Biochemist: The target is an ABM domain-containing protein with this sequence: MKISNPDWILMANLTIVAHINAKEDQVELVKSELLKLIPPTLKEEGCLNYDLHQDNENPAHFMFYENWESRELWQQHSAGQPLKDFGAATEGAVEGIQIHEMTQIV

The starting binder is a nanobody (VHH): DVQLVESGGGLVQPGGSLRLSCVASGFIIYFRDMGWVRQAPGKGLEWVSEIEMDGKTYYADSVKGRFAISRDNAKNTLYLQMNRLKPEDTAVYYCARGEVRDGDYDYAGQGTQVTVSS

Co-folded model of the target and the binder:
């Protein structure tokens, strides 16, 4: 091997932290549509977990904590029909999203 | 209501650069394919570039290697970096939103003028 990479770098998972902020009058719609994402996503190649959270102090704020075997597999998820359906069903109901791609340190 | 507002156009000399911005409201750009189209004076619409939901990018042959499409999901904003501009790039540039289930665009902004001239 001409260049040696540490094995842990080549095997490192991708962590995604995604924040979704619903409009205050659309929280139940957004929550119900977010819940629909979970069963099909858990079956997708490379999905290690797909955990949905609701902020205890701001019910309009949701957060996914996700781990994927690779960025490529997460990108396939991002182009998947469940997310397309979510976007259509919640058009006008989501104020914003923020997605953080992270590497687990410990 | 859906809005796309383009900005960043202007007059630039050949070989120059511009960065176009398109601020979206009424929908989240992350969940849509987004693109740029342009219309030169007296011509029809010409497709320029697209970024798909998964982040893959595509370009017309006439701009490949010179233009770069990108997005900032936190700002709900689409960008077009235009380098090595040529007089034939002179056009009104429109930001466009892809339909959810087919390849057509269903909405475009009012456009921003780009003029490349000595």
């Amino acid at each position: 091997m001409k260049i040696s990479n540490p094995d842990w770098i080549l095997m490192a998972n991708l962590t995604i932290v995604a924040h979704i902020n619903a409009k205050e009058d659309q929280v139940e719609l957004v929550k119900s549509e977010l819940l629909k994402l979970i069963p099909p996503t858990l079956k997708e190649e490379g999905c290690l977990n797909y955990d949905l959270h609701q902020d205890n102090e701001n019910p309009a704020h949701f957060m996914f904590y996700e781990n994927w075997e690779s960025r490529e597999l997460w990108q396939q998820h991002s182009a998947g029909q469940p997310l397309k359906d979510f976007g259509a069903a919640t058009e006008g109901a989501v104020e914003g999203i923020q997605i953080h791609e992270m590497t687990q340190i410990v | 209501d859906v809005q796309l507002v383009e900005s960043g156009g202007g007059l630039v000399q050949p070989g120059g650069s511009l960065r176009l911005s398109c601020v979206a409201s009424g929908f989240i750009i992350y969940f849509r394919d987004m693109g740029w189209v342009r219309q030169a004076p007296g011509k029809g619409l010409e497709w320029v570039s697209e970024i798909e939901m998964d982040g893959k990018t595509y370009y017309a042959d006439s701009v490949k290697g010179r233009f770069a499409i990108s997005r900032d999901n936190a700002k709900n904003t689409l960008y077009l970096q235009m380098n090595r501009l040529k007089p034939e790039d002179t056009a009104v540039y429109y930001c466009a939103r892809g339909e959810v289930r087919d390849g057509d665009y269903d909405y475009a902004g009012q456009g921003t003028q780009v003029t490349v001239s000595s």

Which part of the target are we looking at?

Structural biologist: A site made of helical residues between Trp74 and Ala88, the strand residues Glu95, Gly96, Ile97 and Ile99, and the loop residues Gly80, Glu91, Gly92 and Val94. Numbering runs sequentially along each chain, with no antibody scheme. All the structures and binding outcomes here are computed, not measured.

Biochemist: Let's call the best design at any point the parent, and compare each mutant with it. What does I28L do?

Structural biologist: The starting nanobody has no reliable placement on the target, so its Ile28 has no assignable contacts. Predicted affinity stays about the same, and the parent is kept. The mutant is equally hard to place, so this says little about the position.

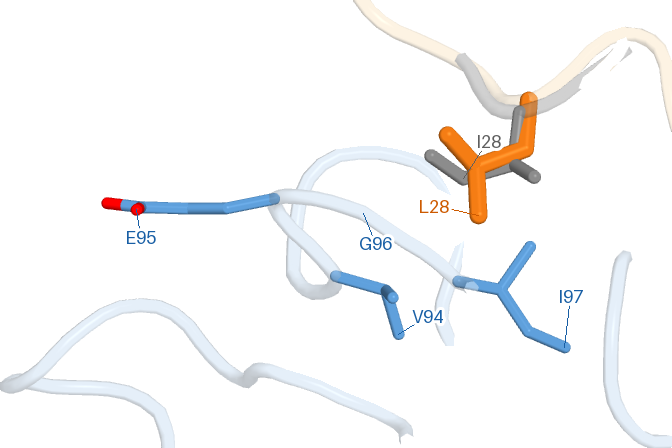
I28L, with the old side chain in gray, the new one in orange, and target residues Val94 to Ile97 in blue. Here and below, any dashes link polar atoms that lie close in one sampled model; the discussion ignores those that don't recur across predictions.

Biochemist: And V100Y?

Structural biologist: The binder's Val100 likewise has no defined partners. Tyrosine is predicted to be damaging, so valine stays. The larger side chain brings no convincing binding mode, leaving no contacts to explain the decline.

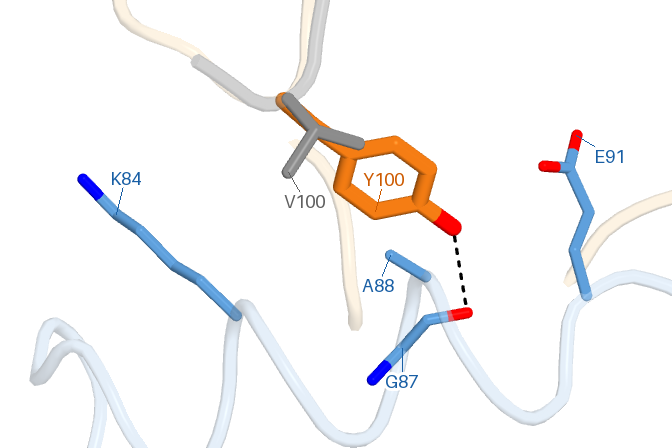
V100Y beside target Lys84, Gly87, Ala88 and Glu91.

Biochemist: What about F27M, which trades a ring for a flexible chain?

Structural biologist: Contacts for the binder's Phe27 are also unknown. Predicted affinity rises, and this mutant becomes the parent. The nanobody now takes a defined position, although Met27 only grazes target Glu91. The benefit may be indirect, perhaps through the way this binder loop settles.

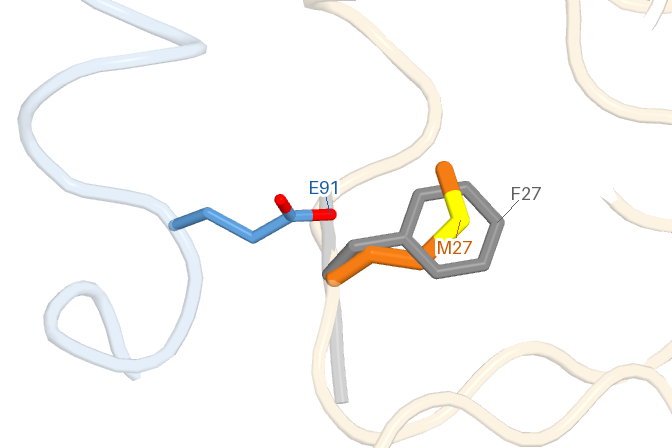
F27M near target Glu91.

Biochemist: With Met27 in place, how does F31I fare?

Structural biologist: The binder's Phe31 rests against target Phe86, Gly87 and Ile97. With isoleucine, predicted affinity falls sharply, and the complex can no longer be modelled with confidence. Glycine leaves a helix surface open to a flat ring, and a shorter, branched side chain probably covers it poorly.

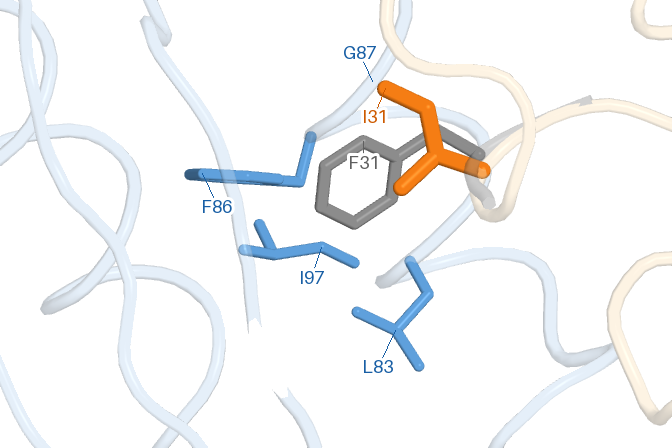
F31I laid onto the parent's pose, with target Leu83, Phe86, Gly87 and Ile97.

Biochemist: M53D introduces a charge. What happens?

Structural biologist: Met53 of the binder lies against target Ser78, Leu83 and Lys84. The mutation is predicted to be severely damaging, and no dependable pose remains. Even with a lysine nearby, aspartate may be too short to replace those contacts and too costly to strip of water.

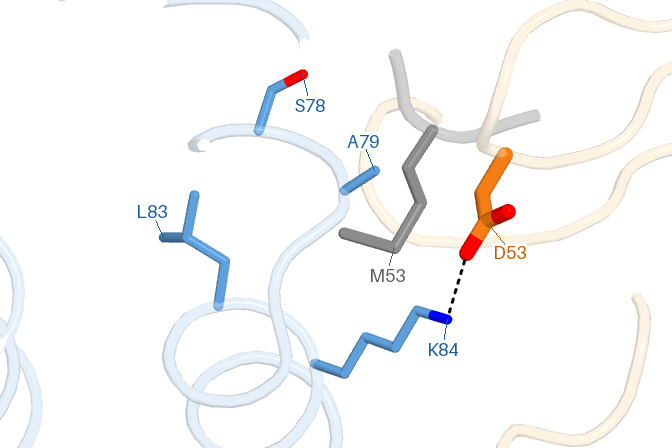
M53D among target Ser78, Ala79, Leu83 and Lys84.

Biochemist: And removing a charge next door, with D54I?

Structural biologist: The binder's Asp54 touches target Gln75 and Ala79 and makes a backbone hydrogen bond to Gln75. Predicted affinity falls steeply. The mutant's placement is uncertain, but a bulky, beta-branched residue may fit badly in a turn so near the target helix.

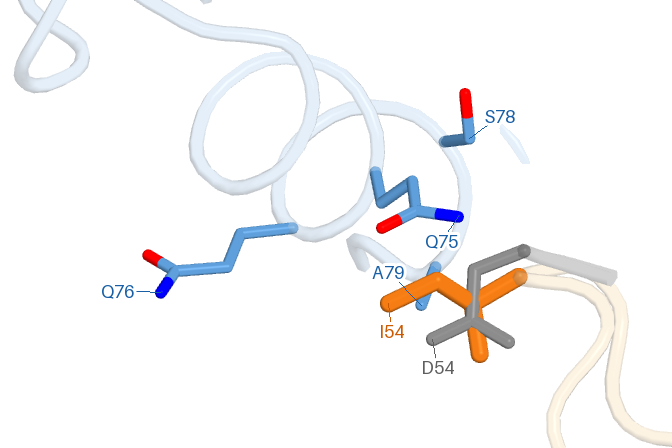
D54I beside target Gln75, Gln76, Ser78 and Ala79.

Biochemist: Y30F takes away just a hydroxyl. Does that matter?

Structural biologist: The binder's Tyr30 hydrogen-bonds to target Ser78 and leans on Ile97 and Ile99 of the target strand. The change is predicted to be advantageous and is carried forward. Phe30 keeps both isoleucine contacts, and binder Met53 gains one with target Ala79. Presumably the ring does the useful work, and the hydrogen bond does not repay the cost of burying a polar group.

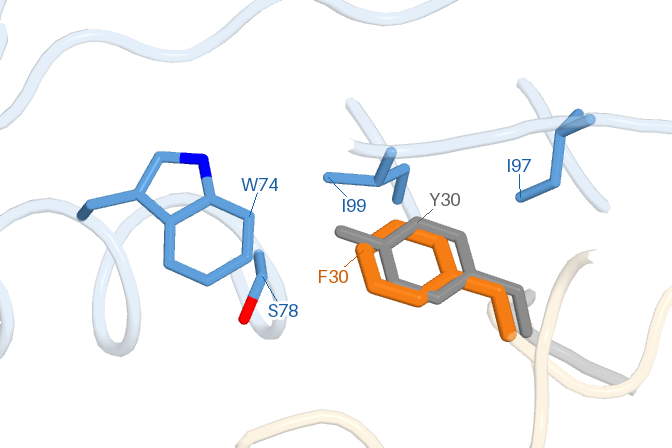
Y30F with target Trp74, Ser78, Ile97 and Ile99.

Biochemist: What does M53Q do in that parent?

Structural biologist: Here the binder's Met53 contacts target Ala79 and Lys84. There is a large fall in predicted affinity, so methionine stays. Gln53 keeps the Lys84 contact and hydrogen-bonds to the backbone of target Ser78, but binder Asp54 loses its backbone bond to target Gln75. The new bond may come at the price of pulling the neighbouring residue out of position.

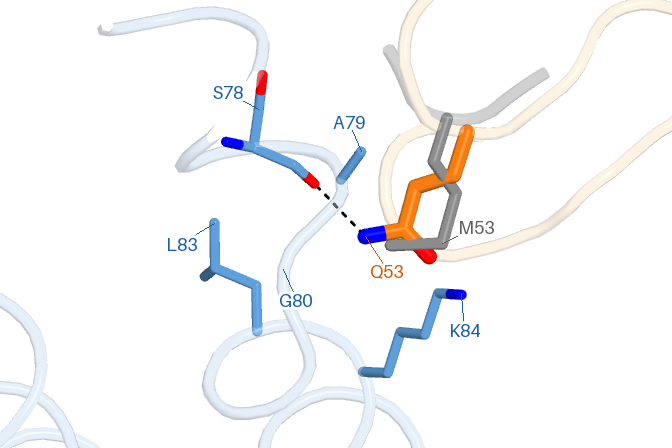
M53Q with target Ser78, Ala79, Gly80, Leu83 and Lys84.

Biochemist: How about D54G?

Structural biologist: In the parent, Asp54 still has that backbone bond and sits against target Gln75 and Ala79. Predicted affinity rises with glycine, giving a new parent. Gly54 only brushes target Gln75, Ser78 and Ala79. Meanwhile binder Met53 exchanges target Ala79 for Leu83, and binder Asn73 reaches target Ile97. A small, flexible residue in the turn seems to let other side chains seat better.

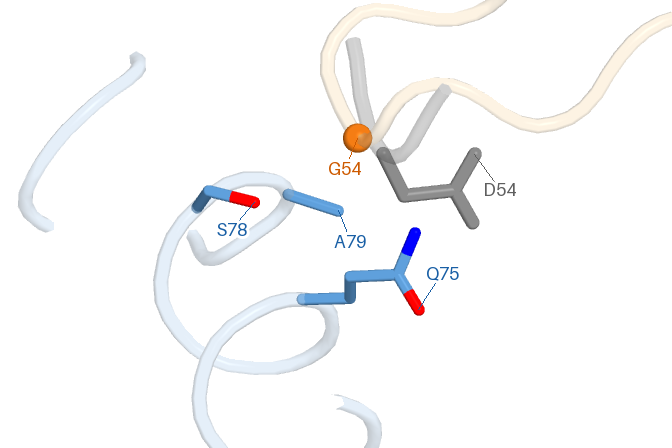
D54G next to target Gln75, Ser78 and Ala79.

Biochemist: And replacing a glycine elsewhere, with G26I?

Structural biologist: The binder's Gly26 makes only glancing contact with target Glu91 and Gly92. Isoleucine is predicted to be highly damaging, and the nanobody loses its defined position. Such light contacts don't explain that, though the loop may need a backbone shape that glycine allows.

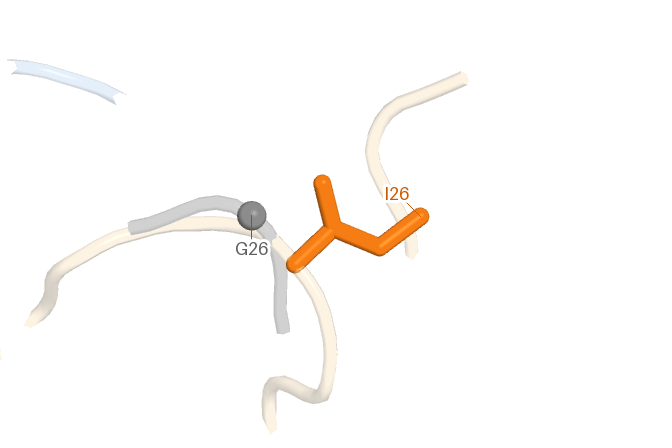
G26I laid onto the parent's pose, with no target residue close enough to draw.

Biochemist: I28V shortens a side chain by one carbon. What follows?

Structural biologist: Ile28 of the binder nestles against target Val94, Gly96 and Ile97. Predicted affinity falls a long way, and the mutant has no trustworthy pose. Valine may lack the reach to fill this hydrophobic patch.

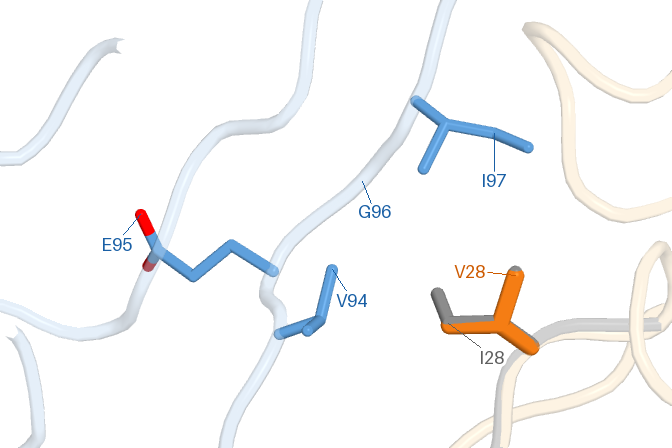
I28V laid onto the parent's pose, beside target residues Val94 to Ile97.

Biochemist: What about R32Q?

Structural biologist: The binder's Arg32 forms a salt bridge with target Glu91. Glutamine is predicted to be damaging. It finds no steady partner on the target, probably because it has neither the length nor the positive charge to pair with that carboxylate.

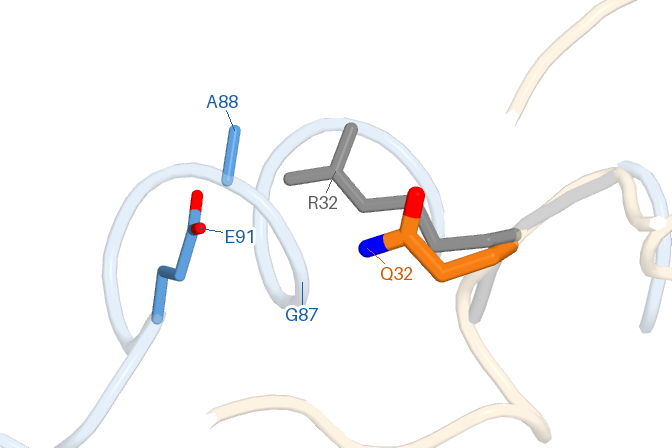
R32Q near target Gly87, Ala88 and Glu91.

Biochemist: Back at position 54, what does G54L do?

Structural biologist: The parent's Gly54 just skims target Gln75, Ser78 and Ala79. Predicted affinity falls heavily with leucine. Leu54 contacts target Trp74, Gln75, His77 and Ser78, with backbone hydrogen bonds to Gln75 and Ser78, and the nanobody shifts. Its Phe31 picks up target Val94, its Asp33 forms a salt bridge with target Lys84, and its Val100 meets that same lysine. However, binder Ile28 and Asn73 both lose target Ile97. My inference is that bulk here levers the binder away from the strand, and the new contacts cannot compensate.

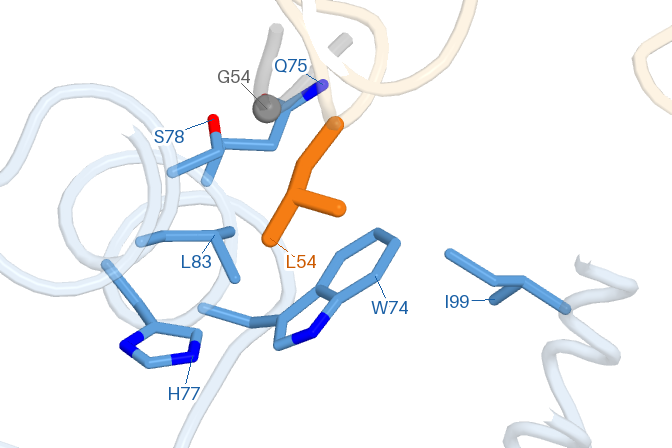
G54L with the parent laid onto the mutant's pose, showing target Trp74, Gln75, His77, Ser78, Leu83 and Ile99.

Biochemist: How does F31L compare with the parent?

Structural biologist: The binder's Phe31 currently covers target Phe86 and Gly87. The swap is predicted to be very damaging. Leu31 keeps both contacts and adds target Ile97, while binder Asn73 loses its hold on that residue. These changes hardly explain so large an effect, but together with F31I they suggest that hydrophobicity cannot substitute for the ring's shape.

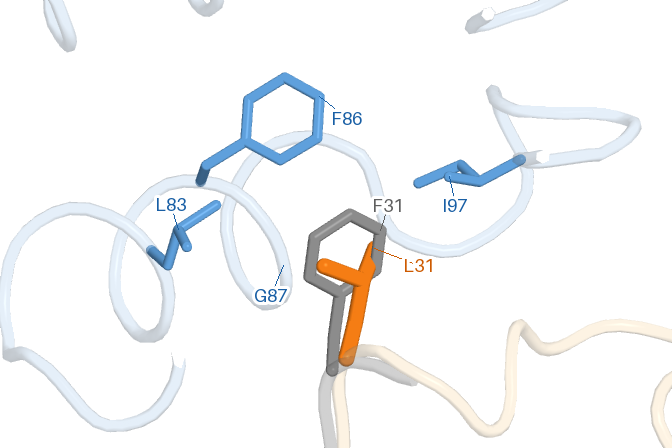
F31L with target Leu83, Phe86, Gly87 and Ile97.

Biochemist: What happens when I28L is made in the present parent?

Structural biologist: Now the binder's Ile28 has defined partners in target Val94, Gly96 and Ile97. This time predicted affinity falls. Leu28 holds Val94 and Gly96, but both it and binder Asn73 lose target Ile97, so the branching pattern appears to matter. The same mutation probably looks tolerated in the starting design because there is no settled interface to disturb.

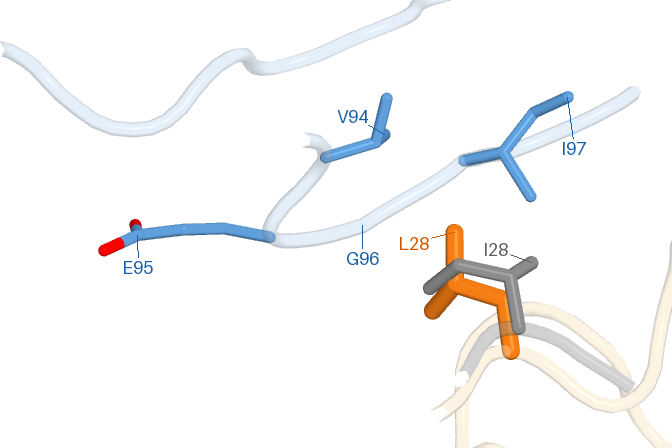
I28L against target Val94, Glu95, Gly96 and Ile97.

Biochemist: And F30L?

Structural biologist: The binder's Phe30 lies across target Ile97 and Ile99. Leucine brings a steep fall in predicted affinity and leaves the binding mode unresolved. Spanning both isoleucines may take the breadth of an aromatic ring.

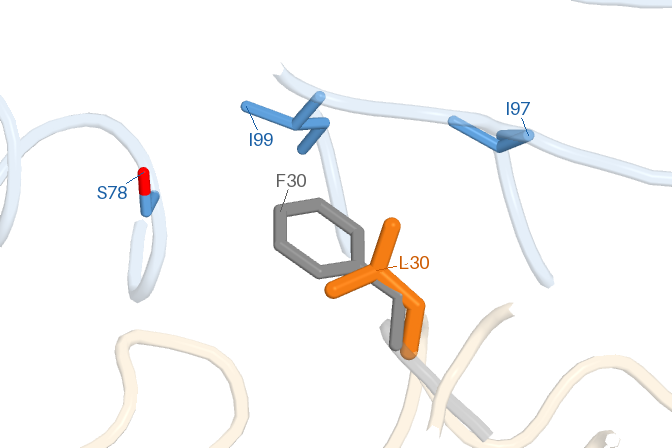
F30L laid onto the parent's pose, with target Ser78, Ile97 and Ile99.

Biochemist: What about F31Y, R32M and M53N together?

Structural biologist: In the parent, Phe31 contacts target Phe86 and Gly87, Arg32 pairs with target Glu91, and Met53 rests on target Leu83 and Lys84. The combination is predicted to be strongly damaging, with no credible placement. A hydroxyl in a nonpolar patch, a lost charge and a shorter side chain could each contribute, but their shares can't be separated.

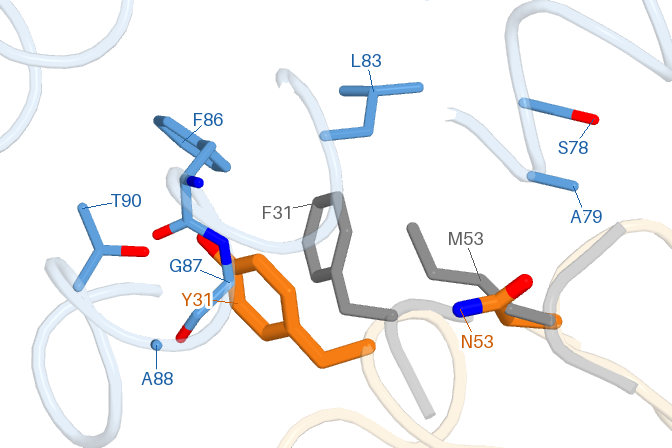
F31Y and M53N laid onto the parent's pose, with target residues including Ser78, Leu83, Phe86 and Gly87.

Biochemist: And M53Q, D102T and D104E together?

Structural biologist: The binder's Met53 again starts on target Leu83 and Lys84, while its Asp102 and Asp104 have no stable target contacts. Predicted affinity rises, and all three mutations enter the parent. Gln53 hydrogen-bonds to the backbone of target Ser78 and Gly80 and touches Ala79 and Lys84, while binder Phe31 gains target Leu83. Thr102 and Glu104 make no lasting contact with the target.

Remember that M53Q alone is predicted to be very damaging beside binder Asp54. Gly54 may now give glutamine the freedom to align its amide, but no mutant isolates that effect, and the other two mutations may act indirectly.

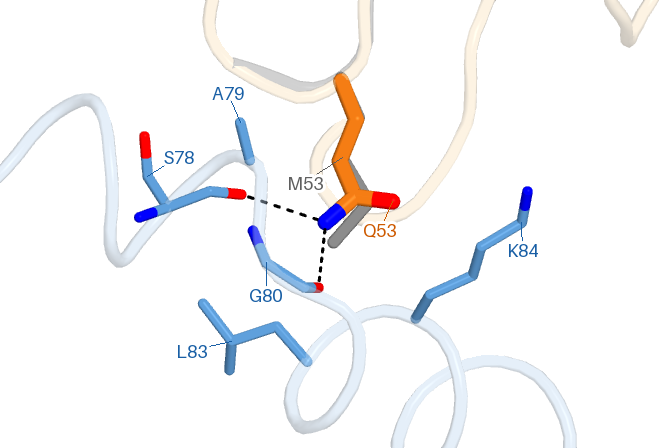
M53Q beside target Ser78, Ala79, Gly80, Leu83 and Lys84.

Biochemist: M27F, F30Y and G54D restore starting residues in that parent. What is the result?

Structural biologist: The binder's Met27 lightly touches target Glu91, its Phe30 covers target Ile97 and Ile99, and its Gly54 skirts target Gln75, Ser78 and Ala79. Predicted affinity falls sharply, so the parent stands. The mutant cannot be placed reliably, which suggests that the interface still depends on at least one of those earlier mutations, without showing which.

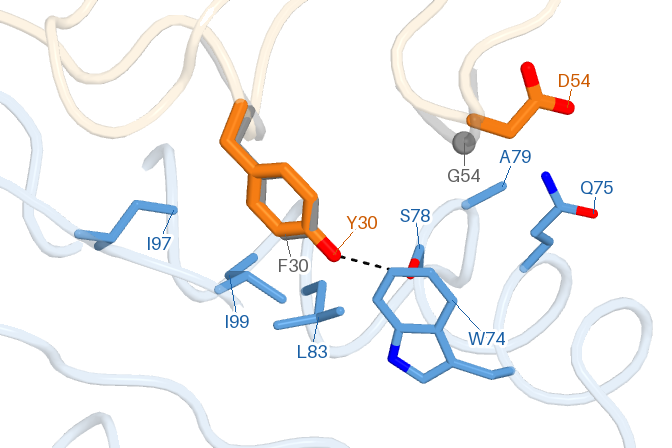
F30Y and G54D with target residues including Gln75, Ser78, Ala79, Ile97 and Ile99.

Biochemist: So which design comes out best?

Structural biologist: The one carrying F27M, Y30F, M53Q, D54G, D102T and D104E. Its predicted affinity is far above that of the starting nanobody, and its interface is modelled with confidence. Its sequence is: DVQLVESGGGLVQPGGSLRLSCVASGMIIFFRDMGWVRQAPGKGLEWVSEIEQGGKTYYADSVKGRFAISRDNAKNTLYLQMNRLKPEDTAVYYCARGEVRTGEYDYAGQGTQVTVSS

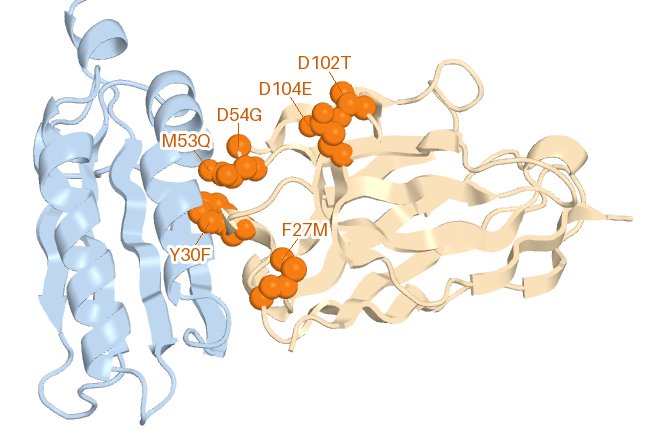
The whole final complex, with the target in pale blue, the binder in pale orange and the side chains that differ from the start as orange spheres.

Biochemist: What does this target want from a binder?

Structural biologist: The predictions favor a closely fitted hydrophobic core. Binder Ile28 sits on target Val94 and Ile97, Phe30 on target Ile97 and Ile99, and Phe31 on target Leu83, Phe86 and Gly87. Isoleucine is preferred to valine or leucine at 28, and both 30 and 31 call for a ring, with phenylalanine ahead of tyrosine at 30.

Around that core, they favor positive charge facing target Glu91, supplied by binder Arg32 and Arg97, though only Arg32 is tested by mutation. Binder position 53 suits a long, uncharged side chain: methionine, or glutamine bonding to the target backbone when accompanied by Gly54, Thr102 and Glu104. Glycine at 26 and 54 and methionine at 27 are favored despite scant contact, probably for how they shape the binder's loops.

The things to avoid, on these predictions, are bulky residues at 26 or 54, aliphatic replacements for the two rings, aspartate at 53, loss of the charge at 32, and extra contacts bought by pulling away from the target's Ile97.